# Nanobody substitutions against a TonB C-terminal domain-containing protein

The target is a TonB C-terminal domain-containing protein from Myxococcota.

Target sequence: MKKTALLTASLALASLVGCAYRSPEMYRDDTTKVLETKQNDIRACYDDVLKGTPGAGGTVTVKFEIETENGKIQNVIVDKPSSTAPDAVGECVKKNIEGLAINPPDKRLGQATYVYQFSVPASPGAAPKS

Starting nanobody, numbered sequentially along the chain: EVQLVESGGGLVQPGGSLRLSCAASGFTFSDYIMGWFRQAPGQEREFVAWIDWRDGSTYYSDSAKGRFTISRDNAKNTVYLQMNSLKPEDTGVYFCAKPAVKDHILMIYASWGQGTQVTVSS

Computed backbone of the complex, before any changes:
Amino acid sequence: MKKTALLTASLALASLVGCAYRSPEMYRDDTTKVLETKQNDIRACYDDVLKGTPGAGGTVTVKFEIETENGKIQNVIVDKPSSTAPDAVGECVKKNIEGLAINPPDKRLGQATYVYQFSVPASPGAAPKS
Amino acid sequence: EVQLVESGGGLVQPGGSLRLSCAASGFTFSDYIMGWFRQAPGQEREFVAWIDWRDGSTYYSDSAKGRFTISRDNAKNTVYLQMNSLKPEDTGVYFCAKPAVKDHILMIYASWGQGTQVTVSS
């Protein structure tokens, strides 16, 4: 390693970008933050499902990997045995979270299971029809 | 820091009962749906029950309906799961869970306790 000020700054940034090794808690927290960026898109997709299938709430269990090169979510699978929501709701989650990325990437392959809960609105103010 | 501490698990005979507790801290407990999940060896965590903060409405999985009761005590920041008529297939680690945000339509469960073991066997 050369000890110039410019090289030191560059090497520090390169090390930080290319070398993350999260605790399980940090990995979960960073992944959760990334998943939350799609909250509104997933909710909009669910609202469309509710128009065709009133009462379509339930849970969606998703499994996925977070790859080490770019930190991308890949291989998203809806685990149907542990899910209670209709397939269309599971697809809302899957299509919106595939390809999201944590930054920086981690040296450890991430393997994640997340549970999404979709409640049927107790008082759907936008949609109640008499 | 969010902390969820489950207790009350143990070994019980089929047909028996257990009451699980989850002590919560680090957030405004009364603003959140709280859930119970369980995980058998080699399986994913599966939903058991949740309880709404707004009106105390409860929701159960098909396997829990009629046997389990979820409740909460906002003064003690505690959620409970009363489990009756236990069966060997109820064996697993039981976790309480908190959503990341205080939405009531779409929740991502992001905070989990360490779990409490429930074993139902003769």

All structures and outcomes here come from comparing computer predictions, and none is measured.

## 1. p.Ile105Thr

Does p.Ile105Thr, in the nanobody's CDR3 loop, leave it binding better or worse than the starting design? Far worse, by prediction.

Binder Ile105 rests against target helix residues Arg43 and Tyr46, and its backbone hydrogen-bonds to that of target Ser119. With threonine, no reliable complex emerges, perhaps because a smaller, polar side chain covers this surface poorly. The starting sequence remains the working design.

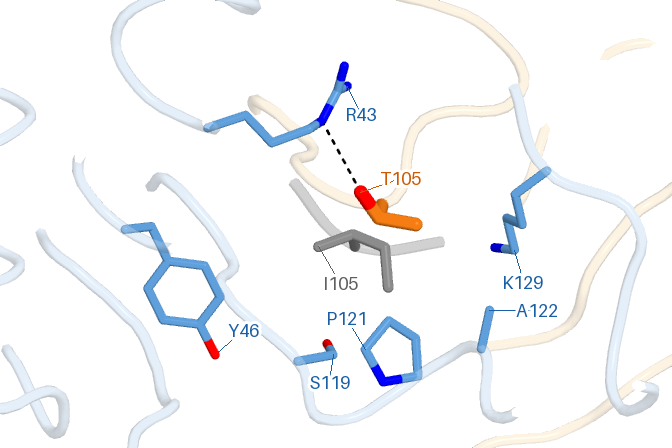
Binder p.Ile105Thr, with the old side chain gray, the new one orange and target residues, including Arg43, Tyr46 and Ser119, blue. Here and below, any dashes link polar atoms that lie close in one sampled model; some don't hold up in repeat predictions, and the text doesn't count them.

## 2. p.Leu106Gln

Does p.Leu106Gln raise, lower or preserve binding? It is predicted to lower it sharply.

In CDR3, Leu106 sits among target Gln39, Ile42, Arg43, Tyr116 and Phe118, where helix meets strand, and its backbone bonds to Gln39. The glutamine design cannot be placed with confidence. A polar amide is probably costly to bury among these largely nonpolar surfaces.

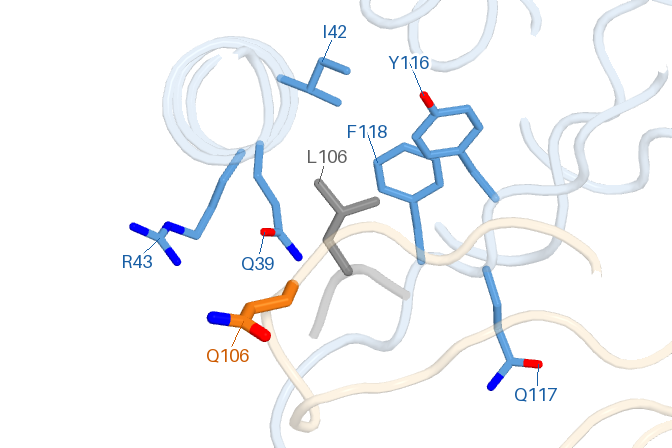
Binder p.Leu106Gln among target Gln39, Ile42, Arg43, Tyr116 and Phe118.

## 3. p.Tyr109Pro

Imagine the working design with only p.Tyr109Pro changed: how would its affinity compare? Its computed affinity is much lower.

Tyr109 of CDR3 lies against target Val115 and Gln117, pairing backbones with the former and hydrogen-bonding to the latter. Proline leaves the binding mode uncertain. It lacks both the aromatic ring and a backbone NH, so it may spoil packing and strand pairing together.

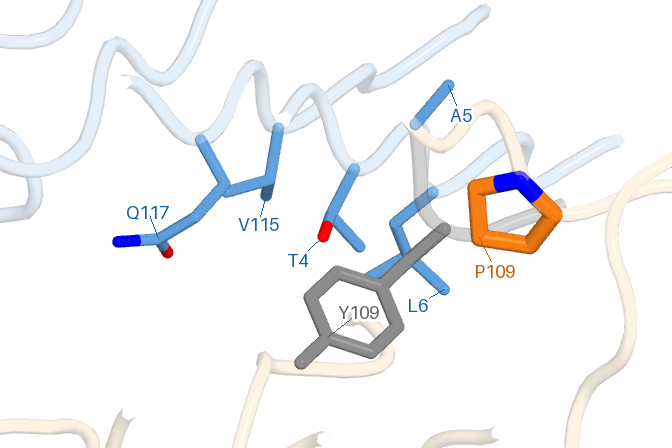
Binder p.Tyr109Pro beside target Val115 and Gln117.

## 4. p.Met107Ala

Is the p.Met107Ala variant a stronger or weaker binder than the working design? Much weaker, as modelled.

CDR3 residue Met107 meets target Gln117 through both packing and a backbone-to-backbone hydrogen bond. The alanine design has no dependable docked arrangement. Alanine could in principle keep that bond, so the contacts do not fully explain the loss.

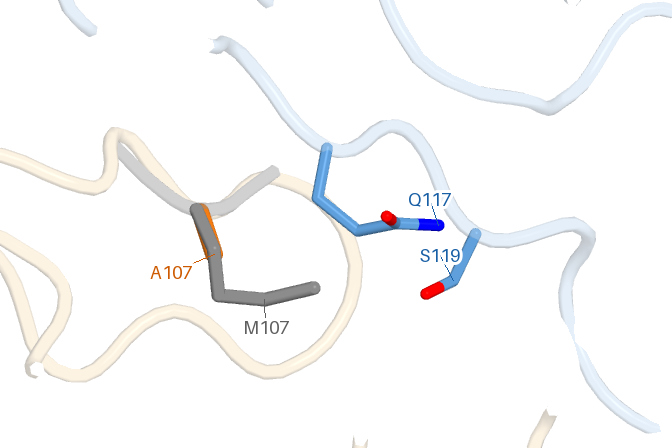
Binder p.Met107Ala with target Gln117 and Ser119.

## 5. p.Ile105His

Relative to the working design, would p.Ile105His be expected to raise or lower binding? Lower it, most likely, and by a lot.

Isoleucine offers target Arg43 and Tyr46 a branched hydrocarbon surface, whereas histidine yields no trustworthy complex. Its flat, polar ring may be a poor substitute. Together with threonine, this suggests that polarity is unwelcome here.

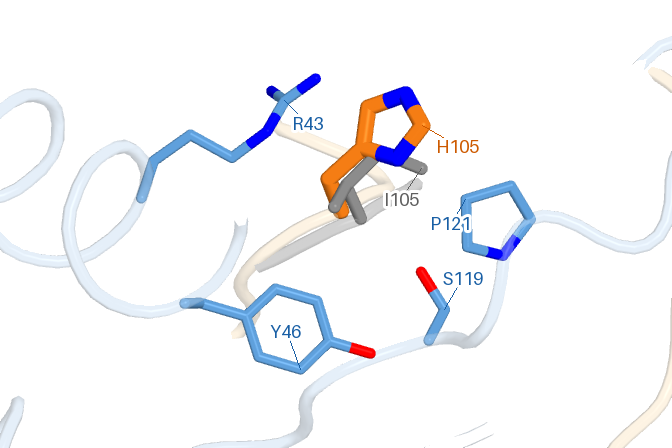
Binder p.Ile105His near target Arg43, Tyr46, Ser119 and Pro121.

## 6. p.Met107Asn

Does p.Met107Asn leave the nanobody binding better or worse than the working design? Far worse, according to the prediction.

A short, polar amide replaces the flexible methionine lying against target Gln117, and the nanobody's placement becomes unreliable. Asparagine may be less suited to the extended backbone that pairs with the target strand, though the cause is unresolved.

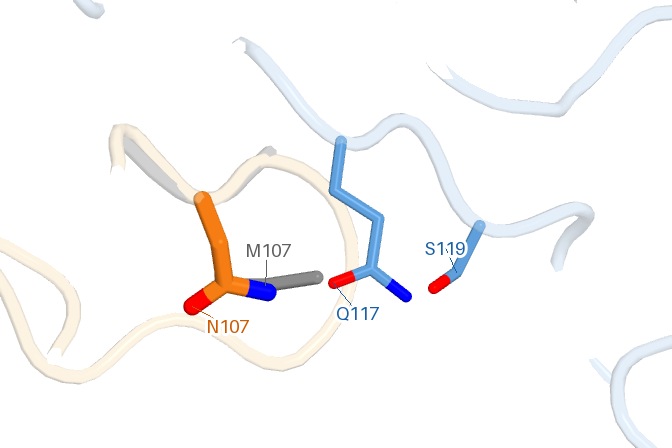
Binder p.Met107Asn beside target Gln117 and Ser119.

## 7. p.Ile108His

Does p.Ile108His raise, lower or preserve binding? It lowers predicted binding greatly.

Ile108 in CDR3 nestles against target Leu35, Tyr114 and Tyr116. With histidine, the prediction settles on no convincing complex. This hydrophobic patch between helix and strand probably prefers an aliphatic side chain to a polar ring.

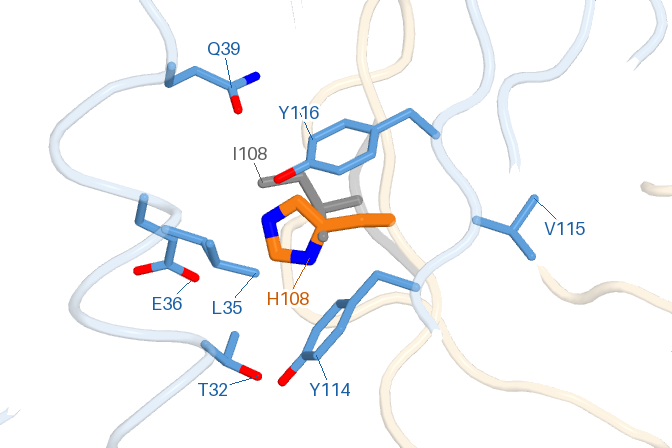
Binder p.Ile108His facing target Leu35, Tyr114 and Tyr116.

## 8. p.Leu106Val

Suppose a nanobody differs from the working design only by p.Leu106Val: how would its affinity compare? Its predicted affinity is much higher.

Valine keeps the backbone hydrogen bond to target Gln39 and still touches Gln39, Arg43 and Phe118, while giving up Ile42 and Tyr116. Fit therefore seems to matter more than reach. Valine is nonpolar, compact and inclined to form strands, which may seat the loop more comfortably. This becomes the working design.

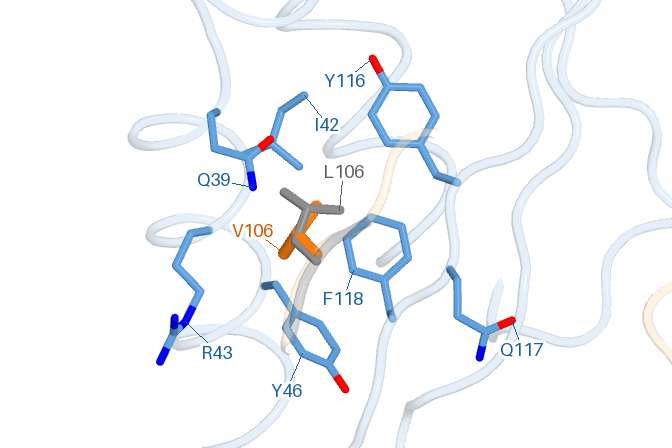
Binder p.Leu106Val among target Gln39, Ile42, Arg43, Tyr116 and Phe118.

## 9. p.Val101Gly

Is the p.Val101Gly variant a stronger or weaker binder than the working design? Stronger, by prediction.

Val101 of CDR3 presses against Glu36 on the target helix, whereas glycine only grazes it. Removing the side chain may relieve crowding beside the charged glutamate or let the loop bend more easily. The substitution is carried forward alongside Val106.

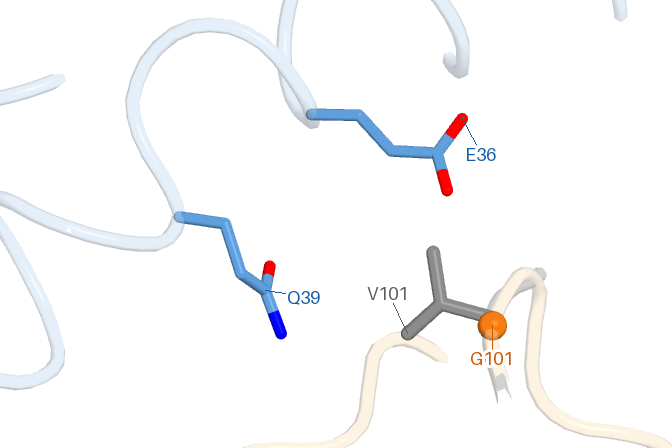
Binder p.Val101Gly near target Glu36 and Gln39.

## 10. p.Ile105Met

Relative to the working design, would p.Ile105Met be expected to raise or lower binding? Lower it, most likely.

In the working design, Ile105 contacts target Pro121 as well as Arg43 and Tyr46. Methionine retains the latter pair and the backbone bond to target Ser119, but loses Pro121. Hydrophobicity alone appears insufficient, and isoleucine's branched shape probably matters too. Ile105 stays.

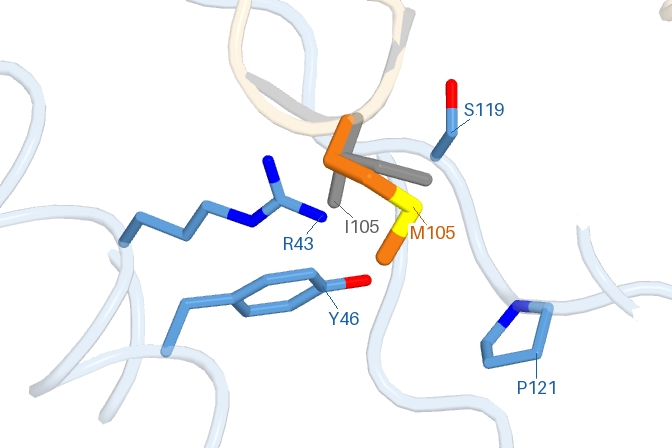
Binder p.Ile105Met with target Arg43, Tyr46, Ser119 and Pro121.

## 11. p.Ile108His

With Gly101 and Val106 now in the nanobody, does p.Ile108His leave it gripping the target more or less tightly than the working design? Far less tightly again, as computed.

This time the complex can be interpreted. Histidine keeps isoleucine's contacts with target Leu35, Glu36 and Tyr116 but loses Tyr114. Elsewhere, binder Asp103 gains a hydrogen bond to target Gln39, which apparently cannot make up for a poorer hydrophobic fit.

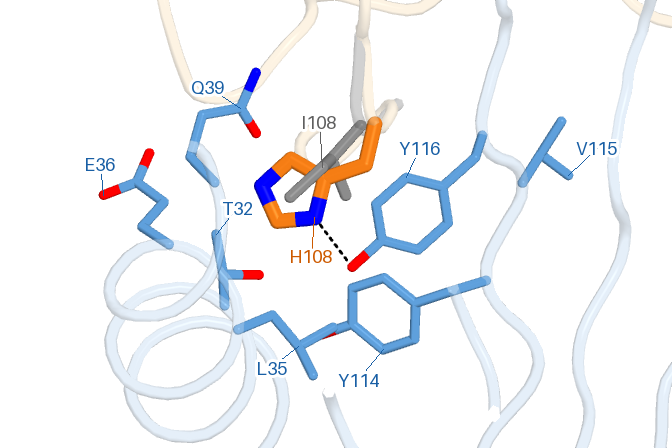
Binder p.Ile108His among target Leu35, Glu36, Gln39, Tyr114 and Tyr116.

## 12. p.Ala110Ser

Does p.Ala110Ser raise, lower or preserve binding? It roughly preserves predicted binding.

The backbone of CDR3 residue Ala110 hydrogen-bonds to target Arg28. Serine loses that bond and instead leans on target Thr32. The two changes may offset each other, and the working design keeps alanine.

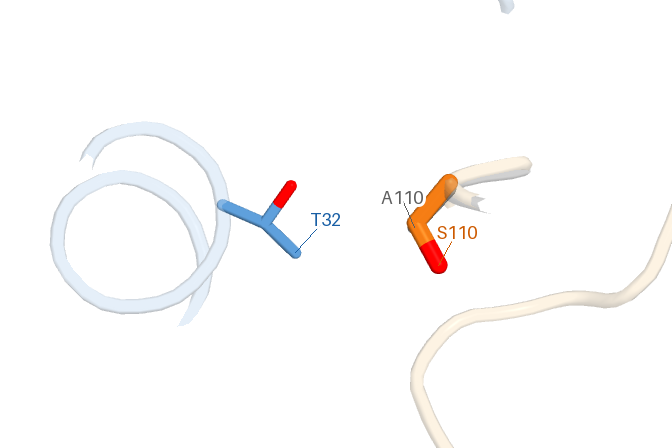
Binder p.Ala110Ser beside target Thr32.

## 13. p.Ile105Pro

Imagine changing the working design only by p.Ile105Pro: how would its affinity compare? Its modelled affinity is lower.

Proline retains contact with target Arg43 and the backbone bond to Ser119, but no longer reaches Tyr46 or Pro121. Binder Ile108 picks up a contact with target Gln39. The compact proline ring probably covers too little of the surface that isoleucine occupies, and it is not kept.

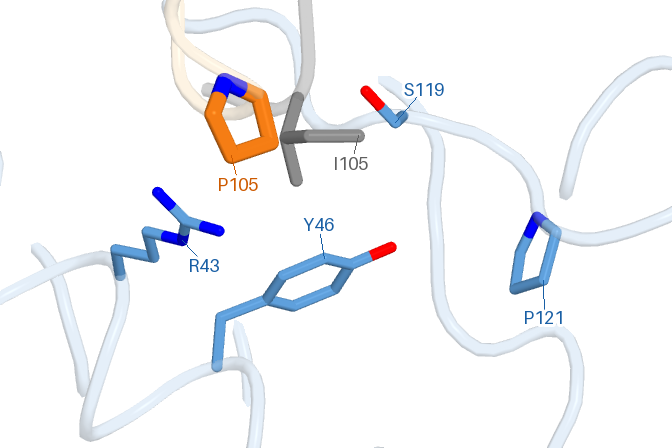
Binder p.Ile105Pro near target Arg43, Tyr46, Ser119 and Pro121.

## 14. p.Met107Ala

Now that the working design carries Gly101 and Val106, is its p.Met107Ala variant a stronger or weaker binder? Stronger, the prediction indicates.

Alanine gives up methionine's packing against target Gln117 but keeps the backbone bond to it. The same substitution fares very badly in design 4, so its effect depends on the rest of the loop. Perhaps a better-seated loop no longer needs the long side chain, although the contacts do not explain the gain. Ala107 joins the working design.

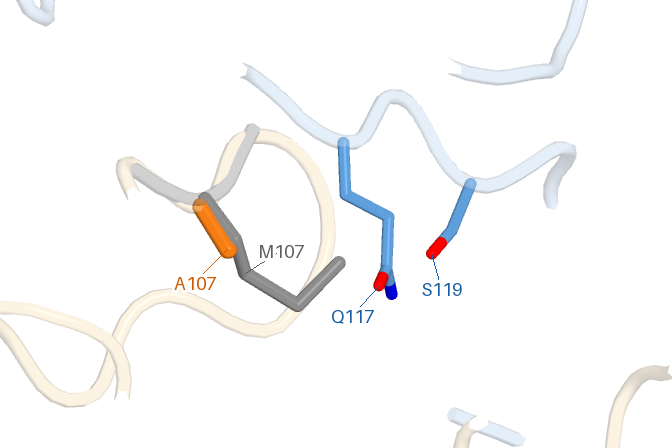
Binder p.Met107Ala alongside target Gln117 and Ser119.

## 15. p.Ile108Gly

Relative to the working design, would p.Ile108Gly be expected to raise or lower binding? Most likely lower it, and steeply.

Glycine removes the side chain that touches target Leu35, Glu36, Tyr114 and Tyr116, and no reliable bound structure results. It probably leaves the hydrophobic patch uncovered while loosening the neighboring backbone. Isoleucine remains.

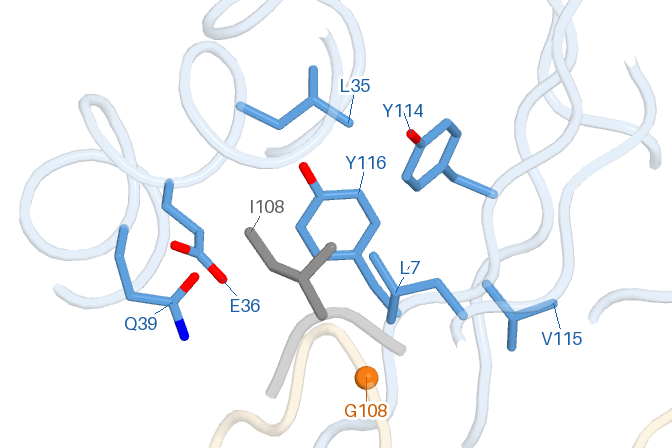
Binder p.Ile108Gly with target Leu35, Glu36, Tyr114 and Tyr116.

## 16. p.Gly101Leu

Does p.Gly101Leu leave the nanobody binding better or worse than the working design? It is predicted to bind far worse.

Glycine makes only glancing contact with target Glu36, and with leucine the nanobody's position becomes uncertain. Since glycine also outperforms valine, this site seems to need either little bulk or unusual backbone freedom.

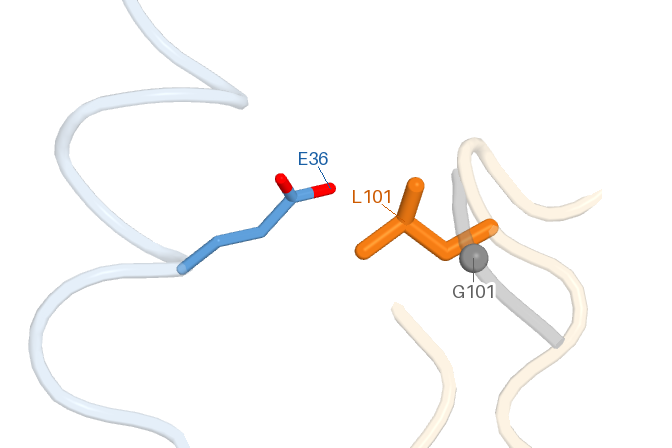
Binder p.Gly101Leu beside target Glu36.

## The best design and what the target wants

The best of the series is design 14, which combines p.Val101Gly, p.Leu106Val and p.Met107Ala. It is predicted to bind far better than the start, with a confidently modelled interface.

Final sequence: EVQLVESGGGLVQPGGSLRLSCAASGFTFSDYIMGWFRQAPGQEREFVAWIDWRDGSTYYSDSAKGRFTISRDNAKNTVYLQMNSLKPEDTGVYFCAKPAGKDHIVAIYASWGQGTQVTVSS

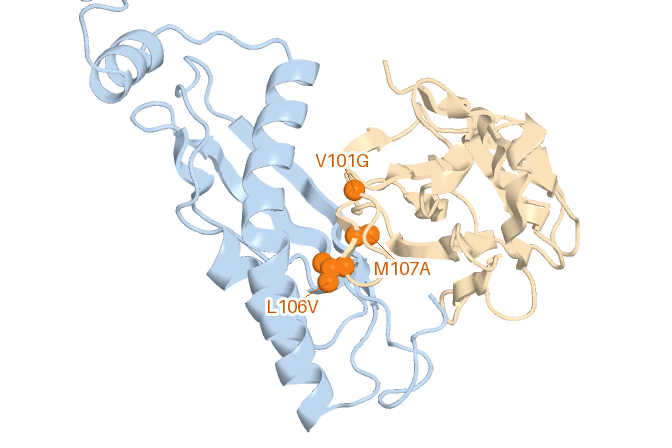
The whole final complex, with the target pale blue, the binder pale orange and side chains that differ from the start as orange spheres.

The predictions favor a CDR3 that runs along the target's strand and adjoining loop, with binder positions 105, 107 and 109 pairing backbones with target Ser119, Gln117 and Val115, respectively. Binder Phe37, Phe47, Trp50 and Trp112 add packing, and binder Glu44 forms a salt bridge with target Lys63, though no substitution tests these.

The favored side chains along this stretch of CDR3 are mostly hydrophobic: isoleucine at 105 for target Arg43, Tyr46 and Pro121; compact valine at 106 for target Gln39, Arg43 and Phe118; isoleucine at 108 for target Leu35, Tyr114 and Tyr116; and tyrosine at 109 for target Val115 and Gln117. Glycine is preferred at binder position 101, and alanine helps at 107 once Gly101 and Val106 are present. Position 110 accepts alanine or serine about equally.

The predictions argue against polar replacements at binder positions 105 to 108, methionine at 105, proline at 105 or 109, glycine at 108 and bulk at 101.